Client: The target is a DUF3592 domain-containing protein from Prevotella.

Target sequence: MKIERKMISYCALLAYLTIPIYHMWKDNKISETPSVTLGVVDNLYYAHYLPYFSYTYKVNGKRFKGSEKRFGRFGLLKKGDTIIVNYDFKSPDISKPYIRK

Starting antibody Fv, numbered sequentially along each chain: VH: QVQLVQSGAEVKKPGASVKVSCKASGYTKTYLLFNWVRQAPRQGLEWMGMIVPEVPLIRYAQKFKDRVTMTRDTSTSTVYMELSSLRSEDTAVYYCARYSPVYGPVNGLDYWGQGTLVTVSS VL: DIVMTQTPLSLSVTPGQPASISCRSSESLLEDDGYTLLYWYLHKPGQPPQLLIYLMLARASGVPDRFSGSGSGTDFTLKISRVEAEDVGVYYCMQRDDGIYTFGGGTKVEIK

Predicted complex (target, then binder):
Amino acid sequence: MKIERKMISYCALLAYLTIPIYHMWKDNKISETPSVTLGVVDNLYYAHYLPYFSYTYKVNGKRFKGSEKRFGRFGLLKKGDTIIVNYDFKSPDISKPYIRK
Amino acid sequence: QVQLVQSGAEVKKPGASVKVSCKASGYTKTYLLFNWVRQAPRQGLEWMGMIVPEVPLIRYAQKFKDRVTMTRDTSTSTVYMELSSLRSEDTAVYYCARYSPVYGPVNGLDYWGQGTLVTVSS
Amino acid sequence: DIVMTQTPLSLSVTPGQPASISCRSSESLLEDDGYTLLYWYLHKPGQPPQLLIYLMLARASGVPDRFSGSGSGTDFTLKISRVEAEDVGVYYCMQRDDGIYTFGGGTKVEIK
């Protein structure tokens, strides 16, 4: 029982530490070979009590999907809206919605 | 309220180029997508291309891609469409139209400029 | 580019009677999650085009409810339940794919 609790705690701590690292890696990946295209909002949903949207976009005729939290100016997005999508040129499945600075 | 004001009518000779401007006025909290659509006499509407001034994103219709160039001036909120190697069949009214995410109808072109008549004649 | 084909090329309609305009795409316009990027415009002489229907089904702001859109992945219809004098003009369908737009050839509607 003590060993099981310690292992569960280490797994939770490892997951806690790796999630921010993955998001930082994704941001860096797009920054290295950035490209832009148009995307279309295809769904509005909730995950873990937070509002999200998903979007689709095409690169060289191939369809890709992404998702993002629906906060700030994204809070008023509607299904079918056109957005600007930043994606990684080398790995186009890695993307983020453009946020005006 | 956003208004789109286009440059005035032009008369050109075959082989010349024309550059039509479209200036957006009014405040928006989000970026704009500008489209160029023309109509020749007794012809239908033809989409020519689209430019997003906020980022370097442009799309050209296949029919026009070798002759059309779209540019922007972000300091004046103005976009331009230049059509080169003009022919008599390029005589048309040229419209700019916009889409603004969130505020406009979904992917529809909801605001149009007044149109610019370009006449190509000898 | 996707080709949009409209029929008929023109309609002559008695005031108060229905009208129906067809549009066909060369490829399916059905997107994931069931929406369709199809639009209807009315172009009256001396005016810029006016958006009537977006996403195949939805009326734009200020468009009377006598206008309705319907269709499937490649076949689309604009219906006017009762044609009025102000409905005269050329009607266009339009599709959007990857930032590329294509208009149909147009259908002229006139009053008898």

Consultant: The structures and binding effects are all a model's best guesses, computed rather than measured.

Client: Does a mutant with H:N107K in the heavy chain and L:R96L in the light chain gain or lose affinity?

Consultant: It loses a great deal of predicted affinity. In the starting CDR3 loops, H:Asn107 hydrogen-bonds to the backbone of target Gly80, and L:Arg96 to target Thr82. Losing those bonds may be the cause, but the mutant cannot be placed reliably on the target.

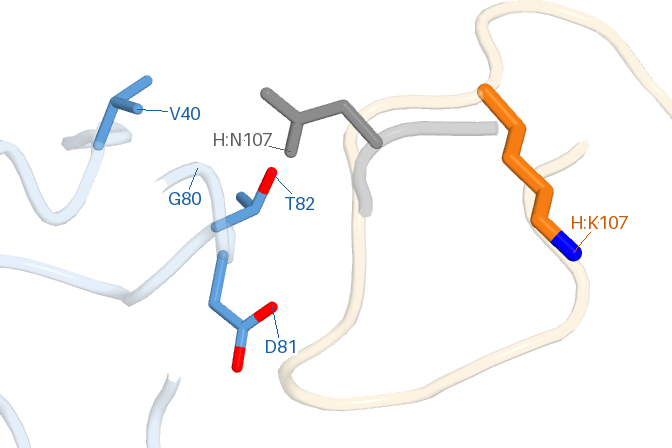
H:N107K, with the old side chain gray, the new one orange, and target Val40, Gly80, Asp81 and Thr82 blue. In every panel, a dashed line is a polar contact in that particular model; the text counts only contacts that most of the models share.

Client: Is H:V106S with L:Y35F likely to strengthen binding?

Consultant: No, the prediction is neutral, so the start remains the baseline. H:Ser106 touches target Asp81 instead of Lys78 and Gly80. L:Phe35 keeps a ring against target Val40 and Asp42, suggesting the tyrosine hydroxyl is dispensable.

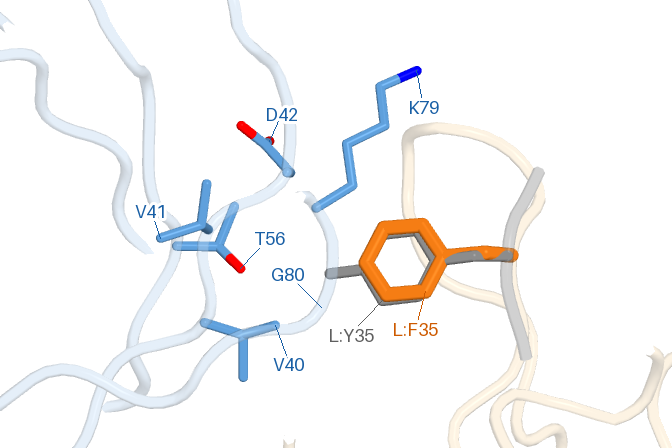
L:Y35F beside target Val40, Asp42, Lys79 and Gly80.

Client: True or false: H:S100P with L:Y35F makes a weaker binder.

Consultant: False, it is predicted to bind more strongly and becomes the baseline. H:Ser100 has no lasting contact, while H:Pro100 grazes target Thr82, and nearby H:Val102 gains target Ile83. L:Phe35 sits as in the previous mutant. Proline may stiffen CDR-H3 in a useful shape, though it is not tested alone.

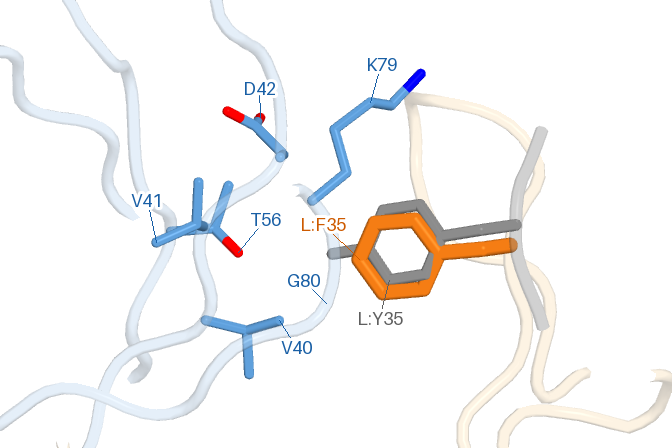
L:Y35F among target Val40, Val41, Asp42 and Gly80.

Client: Is it true that H:V102Y with L:M56A would leave binding unaffected?

Consultant: No, modelled binding drops. H:Val102 rests on target Ile83 and Ile84; tyrosine gives up Ile84 and reaches target Phe74, Leu77 and the Tyr98 backbone. Meanwhile H:Tyr103 loses Phe74, so the adjacent rings may compete. Neither L:Met56 nor L:Ala56 steadily touches the target.

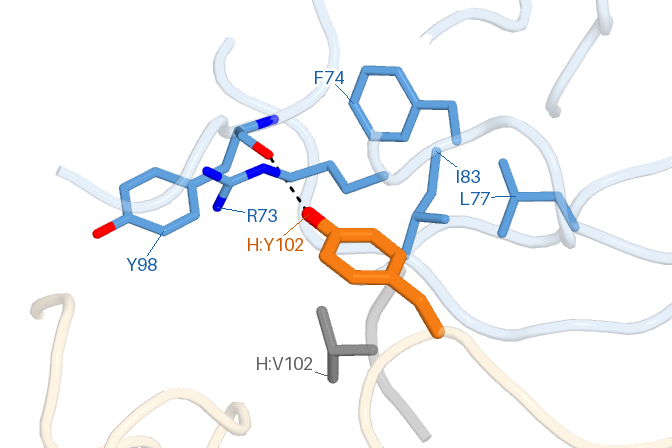
H:V102Y near target Phe74, Leu77, Ile83 and Tyr98, with the old binder overlaid on the new pose.

Client: Does H:V55I with L:F35L gain or lose affinity?

Consultant: Neither; predicted affinity is conserved, and the baseline stays. In CDR-H2, H:Ile55 keeps target Ile84 but loses Val36 and Tyr98. L:Leu35 keeps target Gly80 but loses Val40 and Asp42. The contacts don't explain why this thinner packing is tolerated.

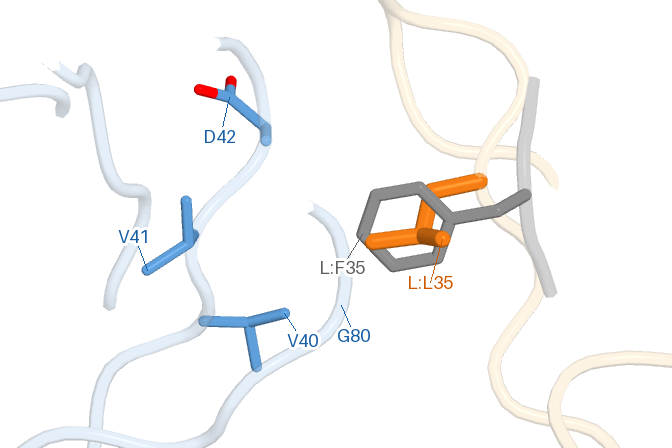
L:F35L beside target Val40, Val41, Asp42 and Gly80.

Client: Is H:Y31R with H:P101N likely to strengthen binding?

Consultant: No, it is expected to weaken it greatly. H:Tyr31, in CDR-H1, lies against target Arg73, Tyr98 and Arg100. Arginine puts a positive charge beside Arg100, probably causing repulsion. H:Asn101 also loses the proline's light touch on target Thr82, and H:Tyr103 loses its backbone bond there, so either mutation could be responsible.

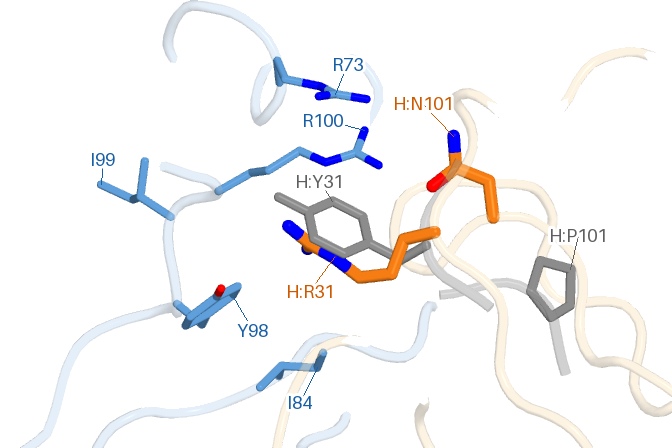
H:Y31R and H:P101N with target Arg73, Ile84, Tyr98 and Arg100.

Client: True or false: H:T30L with L:G34D makes a weaker binder.

Consultant: False, computed binding strengthens, and both mutations join the baseline. L:Gly34 has no steady contact, whereas L:Asp34 forms a salt bridge from CDR-L1 to target Lys79. L:Phe35 also gains Lys79, and L:Asp33 no longer sits close to the like charge of target Asp42. H:Leu30 only brushes target Arg100, as threonine does. Better charge pairing is a plausible reason, though the two mutations are not separated.

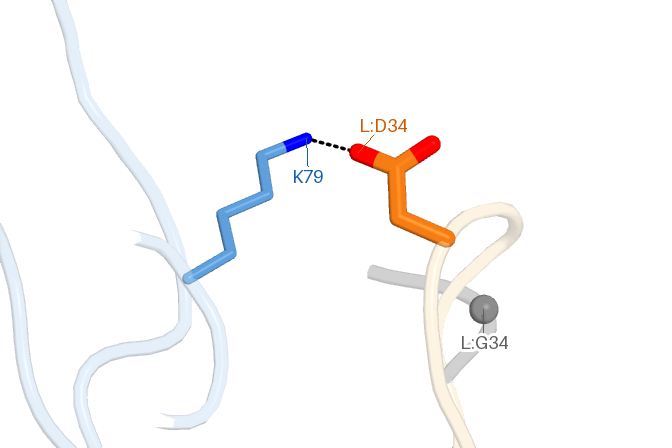
L:G34D and target Lys79, with the old binder overlaid on the new pose.

Client: Would H:V52I with H:V102Y leave binding unaffected?

Consultant: No, predicted binding falls sharply. H:Val52 skims target Leu38 and Ile84; isoleucine settles against Ile84, and H:Leu33 loses Leu38. H:Tyr102 again reaches target Phe74 while H:Tyr103 loses it. Enlarging both side chains may crowd this hydrophobic patch.

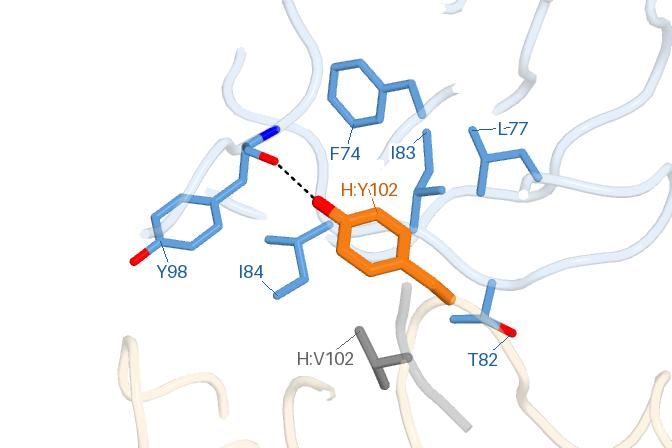
H:V102Y among target Phe74, Leu77, Ile83, Ile84 and Tyr98.

Client: Does H:V102Y with H:P105G gain or lose affinity?

Consultant: Neither; modelled affinity holds, and the baseline is kept. Here H:Tyr102 retains target Ile84, adds Phe74 and Ile83, and hydrogen-bonds to the target backbone at Thr82, Ile84 and Tyr98. That copies much of the role of H:Tyr103, which loses Phe74 and Thr82. H:Gly105, like proline, only grazes target Asp81, but its flexibility may allow the exchange.

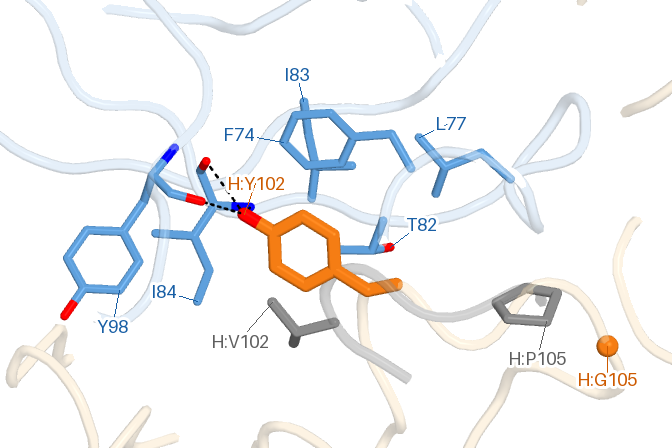
H:V102Y and H:P105G with target Phe74, Thr82, Ile84 and Tyr98, the old binder overlaid on the new pose.

Client: Is H:M50V with H:P101Q likely to strengthen binding?

Consultant: No, the prediction is far weaker binding. H:Met50 reaches from CDR-H2 to target Leu38, and valine appears too short to do so. H:Gln101 loses the proline's slight contact with target Thr82, while H:Tyr31 and H:Val102 both leave target Ile84. Both mutants replacing H:Pro101 fare badly, hinting that it shapes the loop, though each carries another mutation.

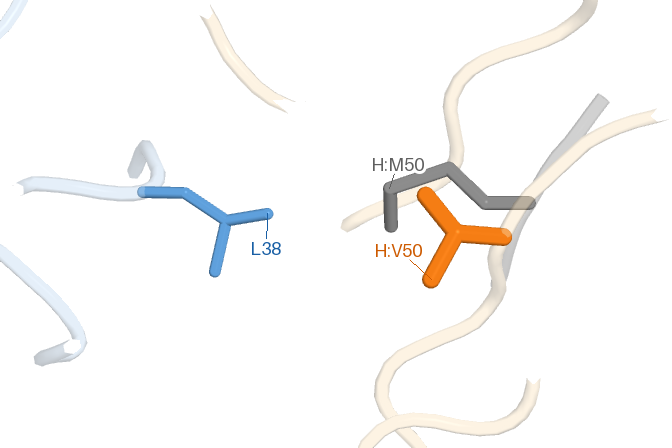
H:M50V beside target Leu38.

Client: True or false: H:Y31D with H:V102Y makes a weaker binder.

Consultant: True, it is predicted to be weaker. H:Asp31 forms a salt bridge with target Arg100 but gives up the ring's packing against target Ile84 and Tyr98. H:Tyr102 touches target Ile83 and Arg100 instead of Ile84, and H:Tyr103 loses target Phe74 and Thr82. The new charge pair apparently cannot cover these losses.

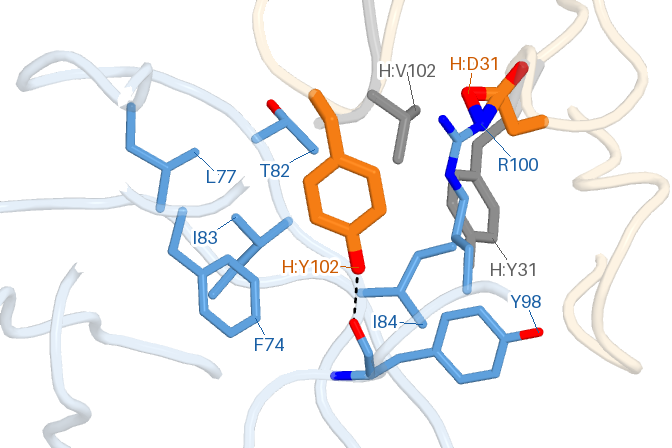
H:Y31D and H:V102Y with target Ile83, Ile84, Tyr98 and Arg100.

Client: Is it true that H:V102Y with H:Y103S would leave binding unaffected?

Consultant: No, computed binding drops. In the baseline, H:Tyr103 nestles among target Phe74, Ile83, Ile84, Pro97 and Tyr98, and bonds to the target backbone at Thr82, Ile84 and Tyr98. Serine keeps none of this. H:Tyr102 takes over many of those contacts, but seems an incomplete substitute in this loop.

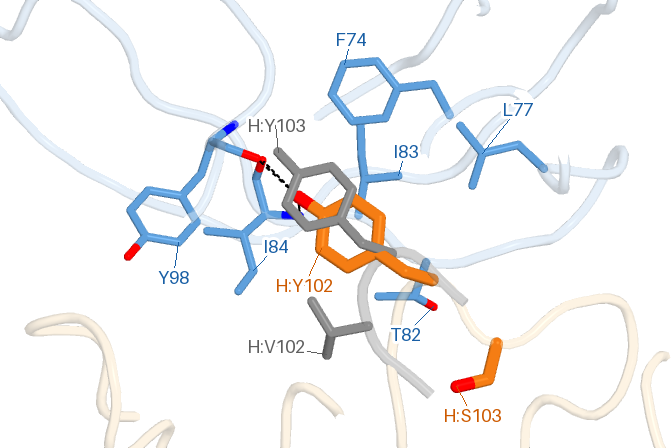
H:Y103S and H:V102Y with target Phe74, Ile83, Ile84 and Tyr98, the old binder overlaid on the new pose.

Client: Does H:P105G with H:V106S gain or lose affinity?

Consultant: It loses predicted affinity. The backbone of H:Val106 hydrogen-bonds to target Asp81, which serine merely brushes. H:Gly105 loses the proline's faint touch there, and H:Pro100 leaves target Thr82. Each mutation appears in an earlier neutral mutant, so context seems to matter; together they may loosen CDR-H3 too much.

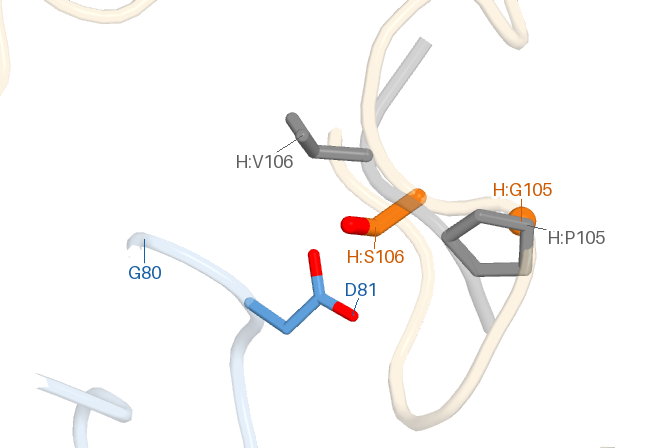
H:V106S and H:P105G beside target Gly80 and Asp81.

Client: Is H:L33K with L:L30D likely to strengthen binding?

Consultant: No, it is expected to weaken it severely. H:Leu33 rests on target Leu38, and L:Leu30 on target Val40. Charges probably suit those nonpolar contacts poorly, but the mutant has no trustworthy modelled placement to confirm that.

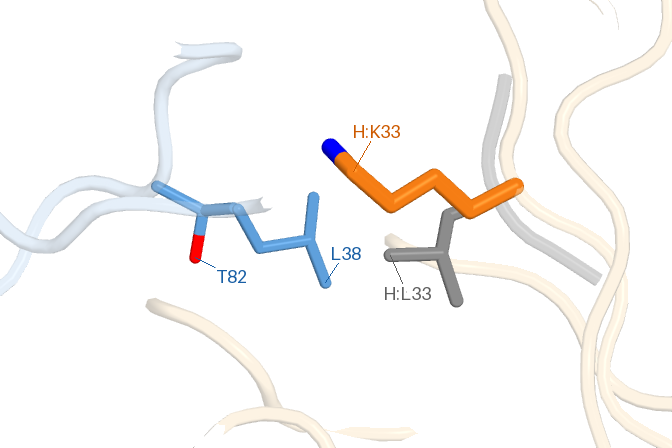
H:L33K near target Leu38 and Thr82, with the mutant overlaid on the earlier design's pose.

Client: True or false: H:Y31D with H:Y103S makes a weaker binder.

Consultant: True, modelled binding weakens. H:Asp31 again pairs with target Arg100, while H:Ser103 has only a glancing contact with target Lys78. Both rings that cover target Ile84 and Tyr98 are gone, which probably outweighs the salt bridge.

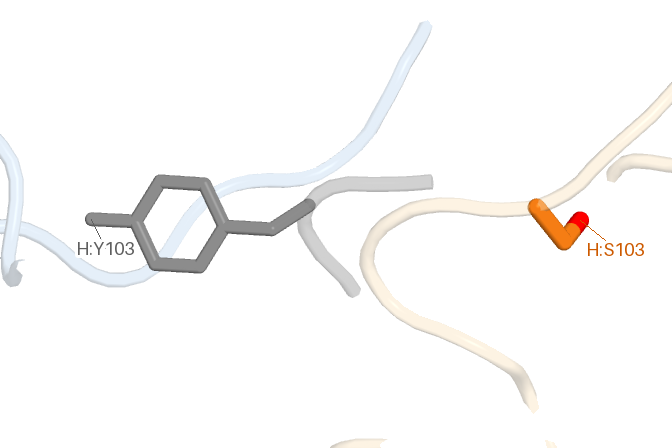
H:Y103S, with the old binder overlaid on the new pose and no target residue close enough to draw.

Client: Would H:Y31D with L:D32G leave binding unaffected?

Consultant: No, binding is predicted to drop. H:Asp31 trades the ring's wider packing for a salt bridge with target Arg100, while H:Glu54 loses its own bridge there and its hydrogen bond to target Tyr98. L:Gly32 also removes a salt bridge to target Lys79, so both chains may contribute.

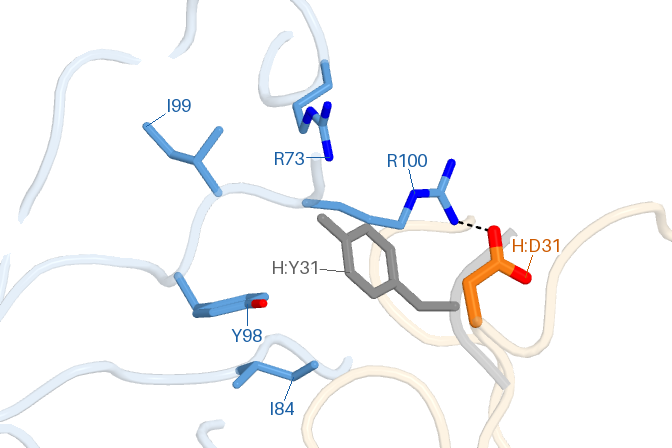
H:Y31D among target Arg73, Ile84, Tyr98 and Arg100.

Client: Does H:L30D with H:Y103D gain or lose affinity?

Consultant: It loses heavily in the prediction. H:Asp30 only skims target Arg100, as leucine does. H:Asp103 keeps none of the tyrosine's contacts, presumably because a short, charged side chain fits that largely hydrophobic pocket poorly.

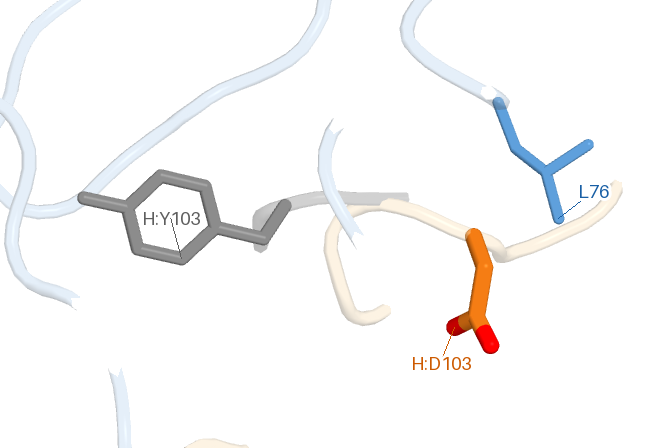
H:Y103D and target Leu76, with the old binder overlaid on the new pose.

Client: Is H:Y103F with H:G104R likely to strengthen binding?

Consultant: No, it is expected to weaken it. H:Phe103 lies against target Arg73 instead of filling the tyrosine's pocket, and H:Arg104 just grazes target Asp81, as glycine does. The hydroxyl may anchor the ring through its bonds to the target backbone, although replacing glycine could also redirect the loop.

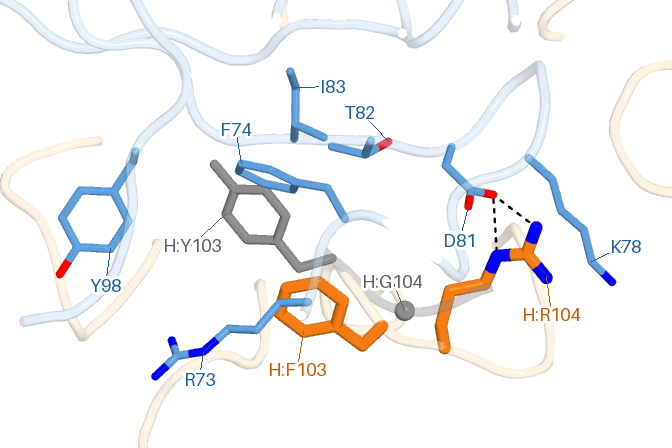
H:Y103F and H:G104R with target Arg73, Phe74, Asp81 and Tyr98.

Client: Which design is best overall?

Consultant: The one carrying H:S100P, L:Y35F, H:T30L and L:G34D. It is predicted to bind far better than the start, with moderate confidence in its modelled interface.

Final sequence: VH: QVQLVQSGAEVKKPGASVKVSCKASGYTKLYLLFNWVRQAPRQGLEWMGMIVPEVPLIRYAQKFKDRVTMTRDTSTSTVYMELSSLRSEDTAVYYCARYPPVYGPVNGLDYWGQGTLVTVSS VL: DIVMTQTPLSLSVTPGQPASISCRSSESLLEDDDFTLLYWYLHKPGQPPQLLIYLMLARASGVPDRFSGSGSGTDFTLKISRVEAEDVGVYYCMQRDDGIYTFGGGTKVEIK

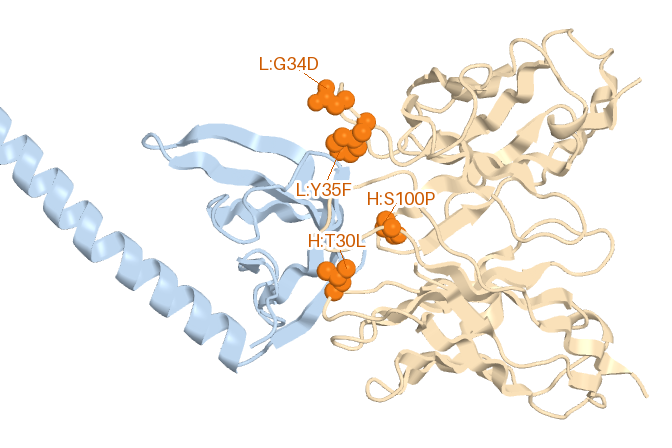
The whole final complex, with the target pale blue, the binder pale orange, and side chains that differ from the start as orange spheres.

Client: What does this target want from a binder?

Consultant: The predictions favor a hydrophobic center with matched charges around it, although paired mutations make each position's role an inference. At the center, they favor H:Tyr103, whose ring and hydroxyl suit the pocket around target Phe74, Ile83, Ile84 and Tyr98, together with H:Tyr31 against target Ile84, Tyr98 and Arg100. Nonpolar H:Leu33 and H:Met50 cover target Leu38, while L:Leu30 and L:Phe35 cover target Val40, though leucine is tolerated in place of L:Phe35. H:Pro100, H:Pro101 and a compact H:Val102 appear to keep CDR-H3 in position.

Around that center, they favor acidic side chains facing basic ones: L:Asp32 and L:Asp34 at target Lys79, L:Asp97 at target Lys58 and Arg63, and H:Glu54 at target Arg100. L:Arg96 supplies a hydrogen bond to target Thr82 and, along with H:Asn107, looks worth keeping.

They disfavor putting charges on the nonpolar contacts, trading the H:Tyr31 ring for a salt bridge, shortening H:Met50, or replacing H:Pro105 and H:Val106 together. Tyrosine in place of H:Val102 at best breaks even, and every mutant that replaces H:Tyr103 is predicted to bind more weakly.